The target is a DUF2203 domain-containing protein from Planctomycetota.

Target sequence: MVHAIDNGNDASIEPVKLFTPSAATRMLPLIRRIVVDITRLNESIEAQRDQLAGVDSIDSISDDVHYRDELTDMRASLADDELTLARCVAELTSLGVSIHHPIDGSVDFPAIMNRRPVHLCWSPGEESVSHWHEMQSESKSEPRARQKIDPTKFGVESLN

Starting binder sequence: MDDEEEEQERIFEILLDIYELAVERTSSPAIIRRALARMLKEFYGDPRAAARWFERIERFRRRR

Co-folded model of the target and the binder:
Amino acid sequence: MVHAIDNGNDASIEPVKLFTPSAATRMLPLIRRIVVDITRLNESIEAQRDQLAGVDSIDSISDDVHYRDELTDMRASLADDELTLARCVAELTSLGVSIHHPIDGSVDFPAIMNRRPVHLCWSPGEESVSHWHEMQSESKSEPRARQKIDPTKFGVESLN
Amino acid sequence: MDDEEEEQERIFEILLDIYELAVERTSSPAIIRRALARMLKEFYGDPRAAARWFERIERFRRRR
């Protein structure tokens, strides 16, 4: 970061800070709290969408104006929750952490293993960041298999 | 009595470590403050206690 070769405006200059398994695990209390908010919002949003879908199926036979006002309020509330979810996801992204899609609470941390880029990964219920997987290769659609971290492949762990 | 003070110092050190990790990854003070507010809300629930933690962290960082 300090030895910048700045020759102009380039969006690719944004800093990328990698994680060690130790750093990812130490940050987990913060990441876990954000993930709890994300998963709660996502479940609420899915429930609201299901409720609106059921109401929409009978809406064609109802002309009640008060009923339509309630539908408008429900749609506005859903849109607000979707914005709030997007903001929570952006908090993770700004910290260098990415949420899995579809949302199940799992996250990835960019890391280097023996000079090779990989993702460390964590899922809810795990006490530490203890797994990794390969980066998505080109034209691949299958998820990469999770593998247990071998500490000897990530360099010296911070003692302090 | 002393146990309470010892626990508070442990919590400060943990939050400071997380704060320093977050600062390395984003340059946005607002995002950092919001992210740590989630943890301080869990530990204290009192906004004045959270504000004192942020002031203590800022003083600590200034001495570097």

All structures and binding outcomes here are computed predictions, and none has been checked by experiment.

Problem: Binder R25, on helix 1, touches target K17, F19, M27 and L95 and hydrogen-bonds to the L18 backbone. Binder A35, on helix 2, touches target L30. Does R25D+A35G weaken the interaction?

Solution: Yes, the predicted interaction weakens greatly, leaving no reliable binding pose. Aspartate probably cannot match arginine's reach, and glycine may loosen the helix. The starting sequence remains the working design.

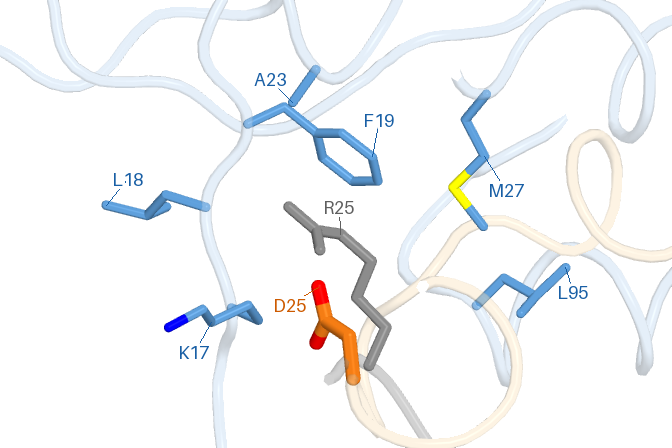
R25D overlaid on the earlier pose, with the old side chain gray, the new one orange, and target residues including K17, L18 and F19 blue. These views use one predicted model apiece and draw its polar contacts as dashes; the discussion ignores those that don't recur across predictions.

Problem: Binder R25 bonds to target L18, while binder R34, on helix 2, only grazes target E91. Would dropping R25E+R34L mean missing a better binder?

Solution: No, predicted binding declines sharply. The binder's placement is uncertain. Although longer than aspartate, glutamate also lacks arginine's hydrogen-bond donors, which may matter here.

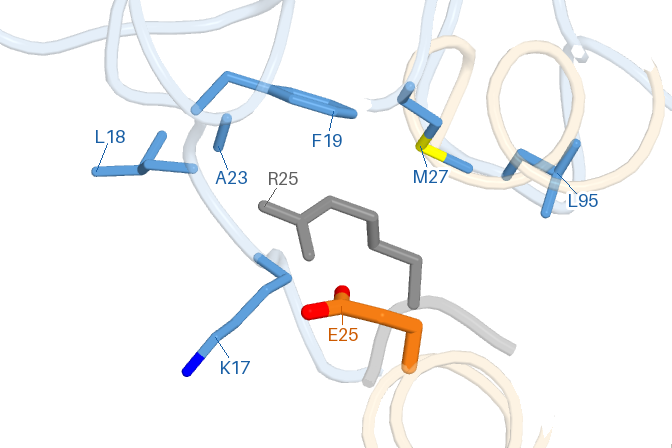
R25E overlaid on the earlier pose, near target K17, L18 and F19.

Problem: Binder D17, on helix 1, forms a salt bridge with target R26. Binder R38, on helix 2, touches target I34 and pairs with D37 and E91. Is D17W+R38F enhancing, neutral or detrimental for affinity?

Solution: Strongly detrimental, by prediction. No dependable complex emerges, plausibly because uncharged rings cannot replace the salt bridges.

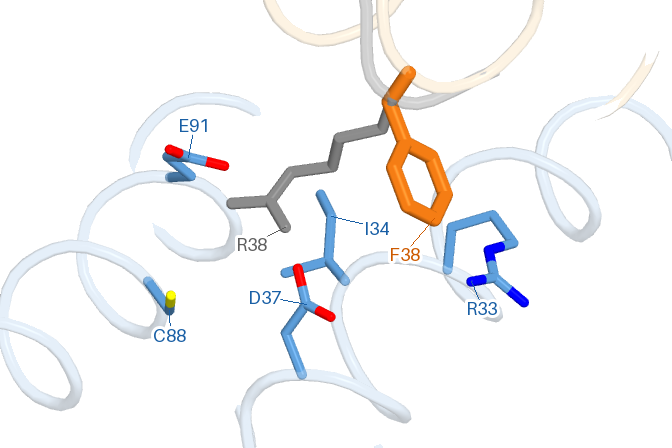
R38F overlaid on the earlier pose, near target I34, D37 and E91.

Problem: Binder E42, on helix 2, lies against target R33 in a salt bridge. Binder P47, in a loop, has no lasting target contact. Could E42A+P47E give a tighter hold?

Solution: Yes, the modelled hold is tighter. A42 still touches target R33, and E47 stays off the interface. Binder I18 trades target P29 for M27, while binder I31 and R38 gain target L95 and L30, respectively. Better nonpolar packing may outweigh the lost salt bridge, though neither replacement can be credited alone. This becomes the working design.

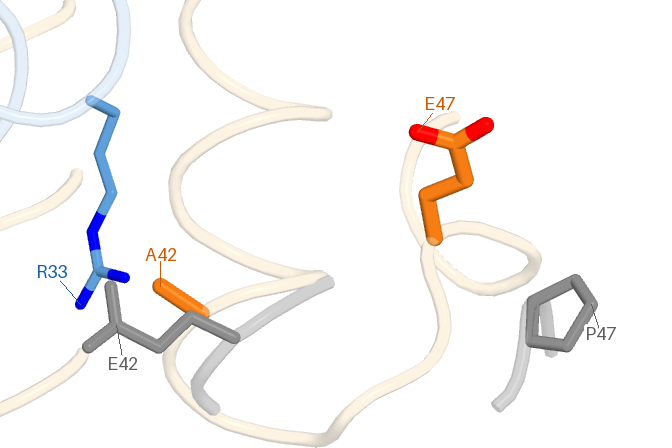
E42A+P47E, shown with target R33.

Problem: On helix 2, binder I31 touches target E91, S94 and L95, and binder A35 meets target L30. Is binding lower or higher after I31L+A35I?

Solution: Predicted binding is much lower. L31 keeps only target E91, while I35 touches target L30 and L95. Binder L21 loses target A23, and binder R38 loses target L30. Extra bulk at position 35 may wedge the surfaces apart.

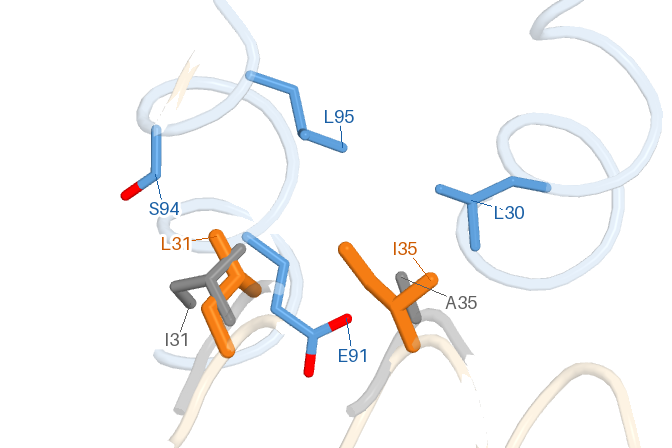
I31L+A35I beside target L30, E91, S94 and L95.

Problem: Binder R25 now touches target K17, F19 and L95 and bonds to L18. Binder P29, on helix 2, makes no stable contact. How would you describe the impact of R25F+P29E?

Solution: Negative, the prediction suggests. F25 rests against target K17, L18, F19, M27 and L95, and E29 finds no partner. The ring's broad packing apparently fails to repay the lost hydrogen bond.

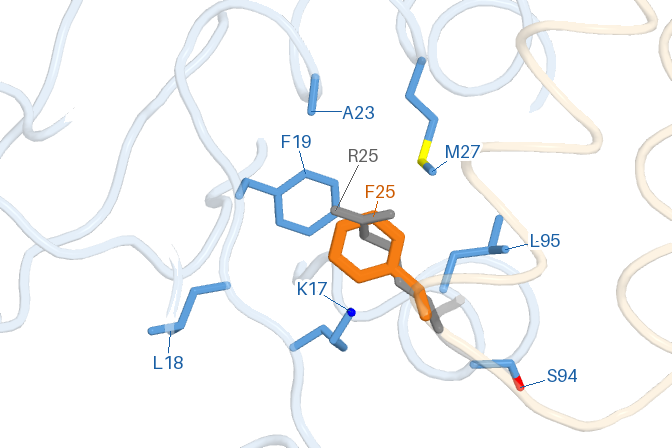
R25F among target K17, L18, F19, M27 and L95.

Problem: Binder L21, on helix 1, nestles against target A23, R26 and M27. Binder T26, in the following loop, brushes target S94 and L95. Does L21E+T26H weaken the interaction?

Solution: Yes, the computed interaction is far weaker. E21 keeps target M27 and forms a salt bridge with R26, while H26 has no lasting contact. Binder I18 loses target M27, and binder R25 and I31 lose target L95. The new charge pair seems a poor exchange for nonpolar packing.

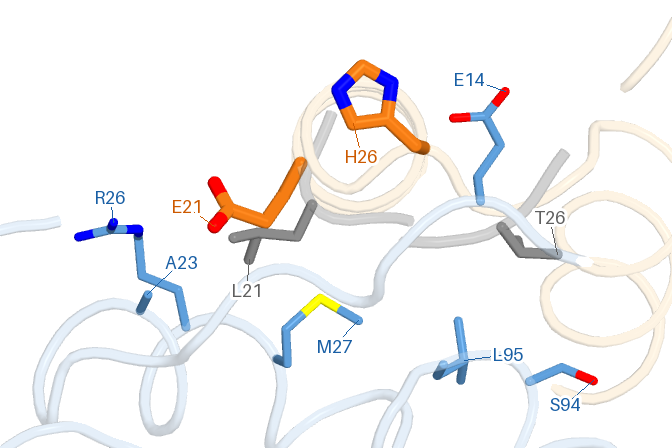
L21E+T26H with target A23, R26, M27, S94 and L95.

Problem: Binder I18, on helix 1, contacts target M27 and L30, and binder R34 now forms a salt bridge with target E91. Would discarding I18M+R34Y mean missing a better binder?

Solution: No, expected binding falls steeply. M18 touches target P29 and L30, Y34 merely skims target E91, and binder L21 and R38 shed contacts. Both the altered packing and the missing salt bridge could contribute.

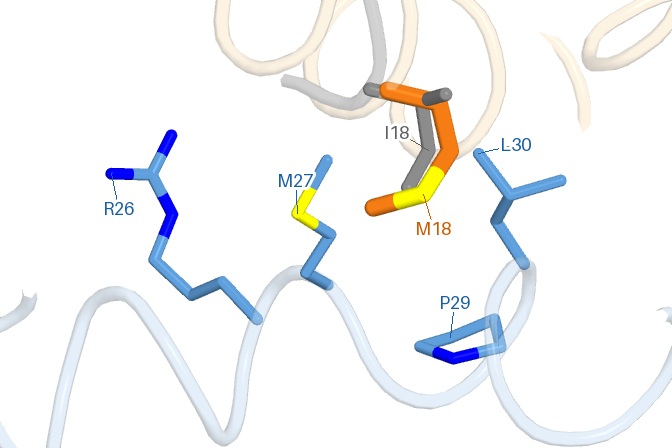
I18M beside target M27, P29 and L30.

Problem: Binder I18 leans on target M27 and L30, and binder R25 bonds to target L18. Is I18M+R25H enhancing, neutral or detrimental?

Solution: Highly detrimental to predicted affinity. M18 retains only target L30. H25 touches target K17, F19 and L95 but misses the hydrogen bond, perhaps because histidine is too short.

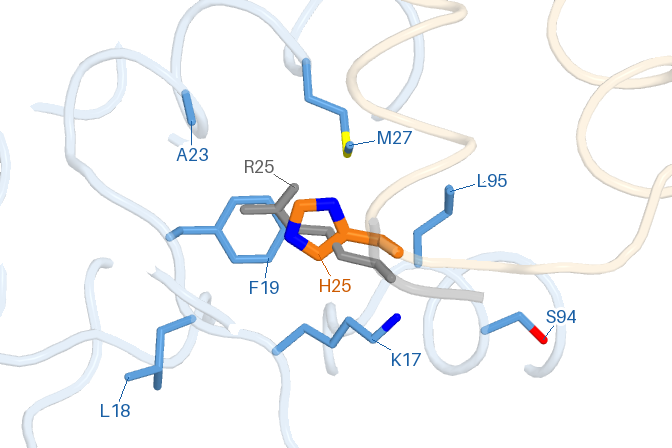
R25H near target K17, L18, F19 and L95.

Problem: Binder L21 sits against target A23, R26 and M27, and binder A42 touches target R33. Could L21I+A42Q tighten the hold?

Solution: No, the modelled hold is looser. I21 keeps target R26 and M27 but misses A23, Q42 still meets target R33, and binder I18 loses target M27. Isoleucine branches closer to the backbone than leucine and may fit this patch less well.

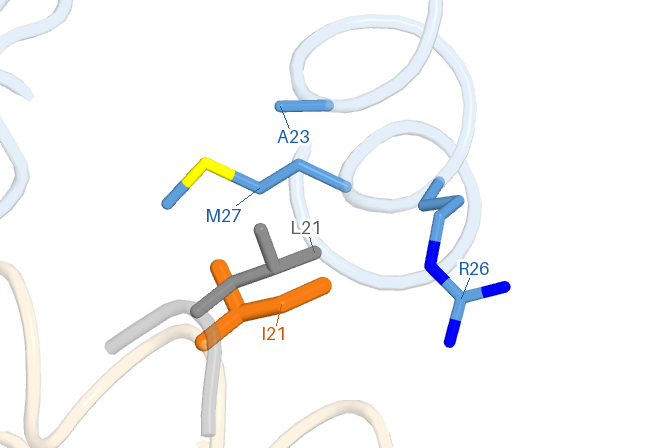
L21I beside target A23, R26 and M27.

Problem: Binder I18 meets target M27 and L30, while binder T26 lightly touches target S94 and L95. Is binding lower or higher after I18V+T26N?

Solution: Computed binding is much lower. V18 keeps only target L30, and N26 grazes target K17. Binder I14 gains target P29 and binder R25 bonds to the target K17 backbone, but binder R25 and I31 lose target L95. Thinner hydrophobic packing is a likely cause.

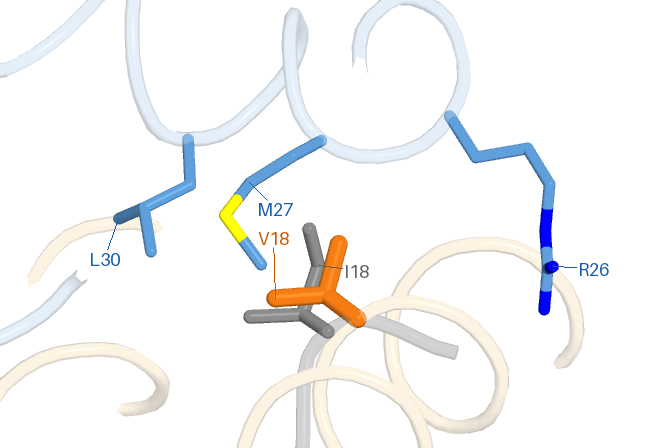
I18V beside target R26, M27 and L30.

Problem: Binder L21 contacts target A23, R26 and M27. Binder R25 touches target K17, F19 and L95 and bonds to L18. How would you describe the impact of L21E+R25Y?

Solution: Strongly negative, by prediction. E21 keeps those neighbours and pairs with target R26, while binder D17 loses its own salt bridge there. Y25 touches target K17 and F19 without the hydrogen bond. Glutamate may simply compete with D17 while placing charge on a largely nonpolar patch.

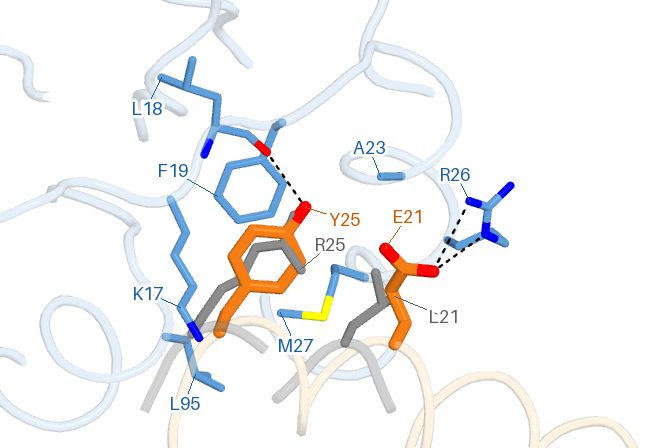
L21E+R25Y with target K17, L18, F19, A23, R26 and M27.

Problem: Binder D17 pairs with target R26, and binder R25 bonds to the target L18 backbone. Does D17E+R25E weaken the interaction?

Solution: Yes, the predicted interaction weakens severely, with no trustworthy placement of the binder. As before, an acid at position 25 probably offers a backbone carbonyl nothing to bond with.

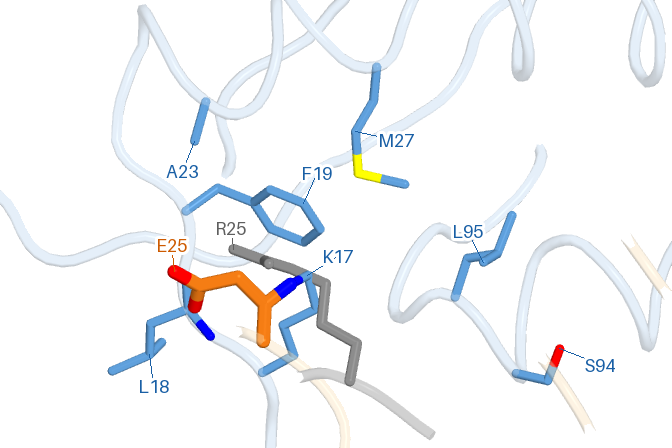
R25E near target K17, L18 and F19.

Problem: Binder R25 lies against target K17, F19 and L95 and bonds to L18. Binder I31 touches target E91, S94 and L95. Would dropping R25Y+I31L mean missing a better binder?

Solution: Yes, keep it; it is predicted to bind better and becomes the working design. Y25 touches target K17, F19 and M27 and bonds to the L18 backbone, while L31 meets target A90 and E91. Binder T26 and S27 gain hydrogen bonds to target S94, though binder I18 and A35 lose target L30. Tyrosine plausibly combines ring packing with a hydroxyl donor. Each replacement fares badly with a different partner, so context seems to matter.

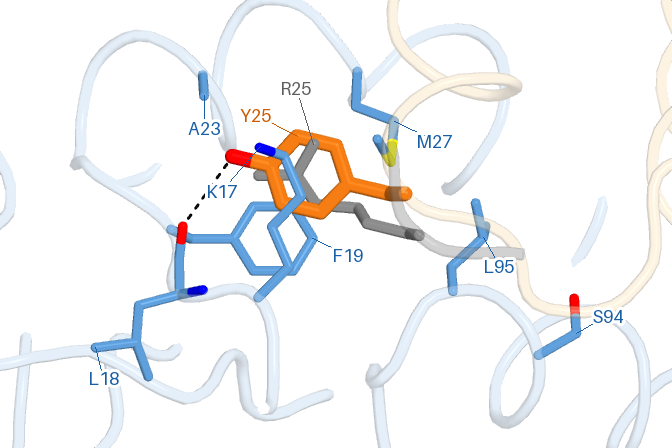
R25Y among target K17, L18, F19, M27 and S94.

Problem: Binder A22, on helix 1, brushes target M27, L30 and L95. Binder Y25 touches target K17, F19 and M27 and bonds to L18. Is A22S+Y25F enhancing, neutral or detrimental?

Solution: Very detrimental to expected affinity. S22 skims target L30 and L95. F25 keeps the packing and adds target L95, but the hydrogen bonds to target L18 and S94 vanish. This suggests that tyrosine's hydroxyl matters, although polar serine may also suit its nonpolar surroundings poorly.

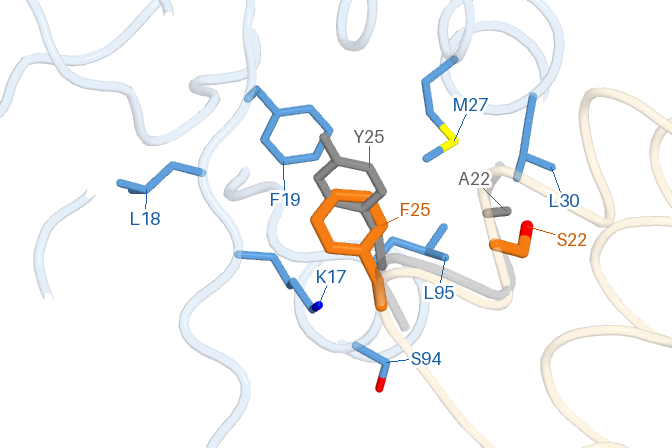
A22S+Y25F with target L18, F19, M27, L30 and L95.

Problem: Binder R34 now lies near target R87, another positive charge, and binder A35 touches target I34 and E91. Could R34G+A35P give a tighter hold?

Solution: No, the modelled hold stays similar, and the working design is unchanged. G34 has no lasting contact, P35 keeps alanine's partners, and binder T26 loses its bond to target S94. Relief of repulsion might offset two residues that usually destabilize helices, but the contacts do not settle this.

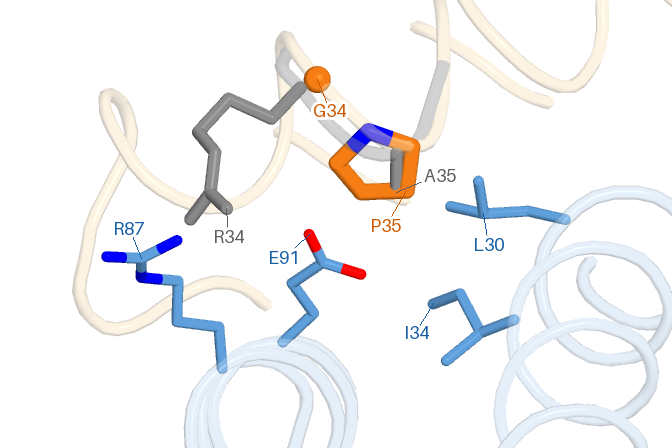
R34G+A35P beside target I34, R87 and E91.

Problem: Binder L21 covers target A23, R26 and M27, and binder I32, on helix 2, rests on target L95. Is binding lower or higher after L21K+I32A?

Solution: Predicted binding is far lower, and no convincing complex forms. Lysine may repel target R26, while alanine is probably too small to reach target L95.

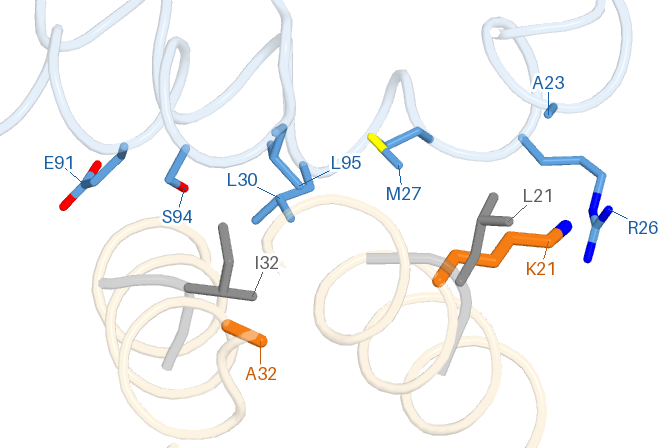
L21K+I32A overlaid on the earlier pose, near target A23, R26, M27 and L95.

Problem: Binder I18 now touches target P29, and binder L36, on helix 2, grazes target L30. How would you describe the impact of I18Y+L36V?

Solution: Sharply negative, according to the prediction. Y18 still meets target P29, while V36 has no stable contact. Despite some new packing along helix 2, binder D17, L21 and T26 lose their links to target R26, A23 and S94, respectively. The larger ring may displace helix 1.

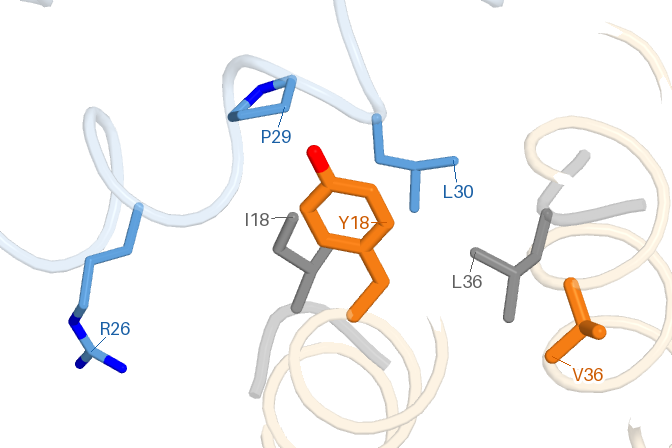
I18Y+L36V beside target R26, P29 and L30.

The best design overall carries R25Y+I31L+E42A+P47E. It is predicted to bind far better than the start, with a confidently modelled interface.

Final binder sequence: MDDEEEEQERIFEILLDIYELAVEYTSSPALIRRALARMLKAFYGDERAAARWFERIERFRRRR

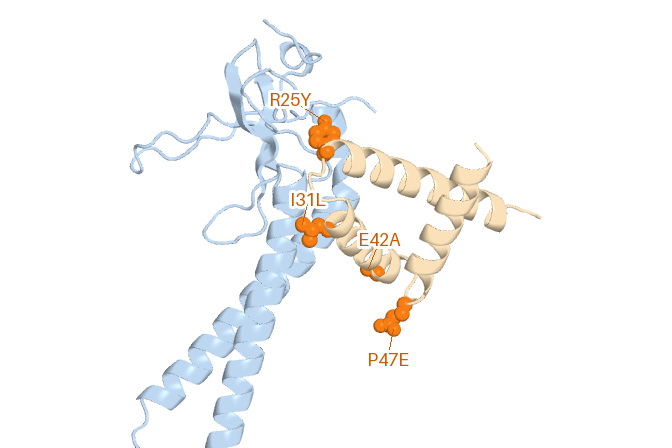
The whole final complex, with the target pale blue, the binder pale orange, and side chains that differ from the start as orange spheres.

On binder helix 1, the predictions favor a side chain at position 25 that both packs against target K17 and F19 and hydrogen-bonds to the L18 backbone: arginine, or better, tyrosine together with binder L31. They also favor leucine at 21 against target A23, R26 and M27, isoleucine at 18 near target P29, and aspartate at 17 opposite target R26. In the loop, binder T26 and S27 hydrogen-bond to target S94.

On helix 2, the favored design has nonpolar residues at 31, 32 and 39, compact ones at 35 and 42, and arginine at 38 paired with target D37 and E91. Because replacements come in pairs, individual blame is tentative, but the predictions disfavor acids, histidine or phenylalanine at 25, either charge at 21, methionine, valine or tyrosine at 18, and bulky isoleucine at 35.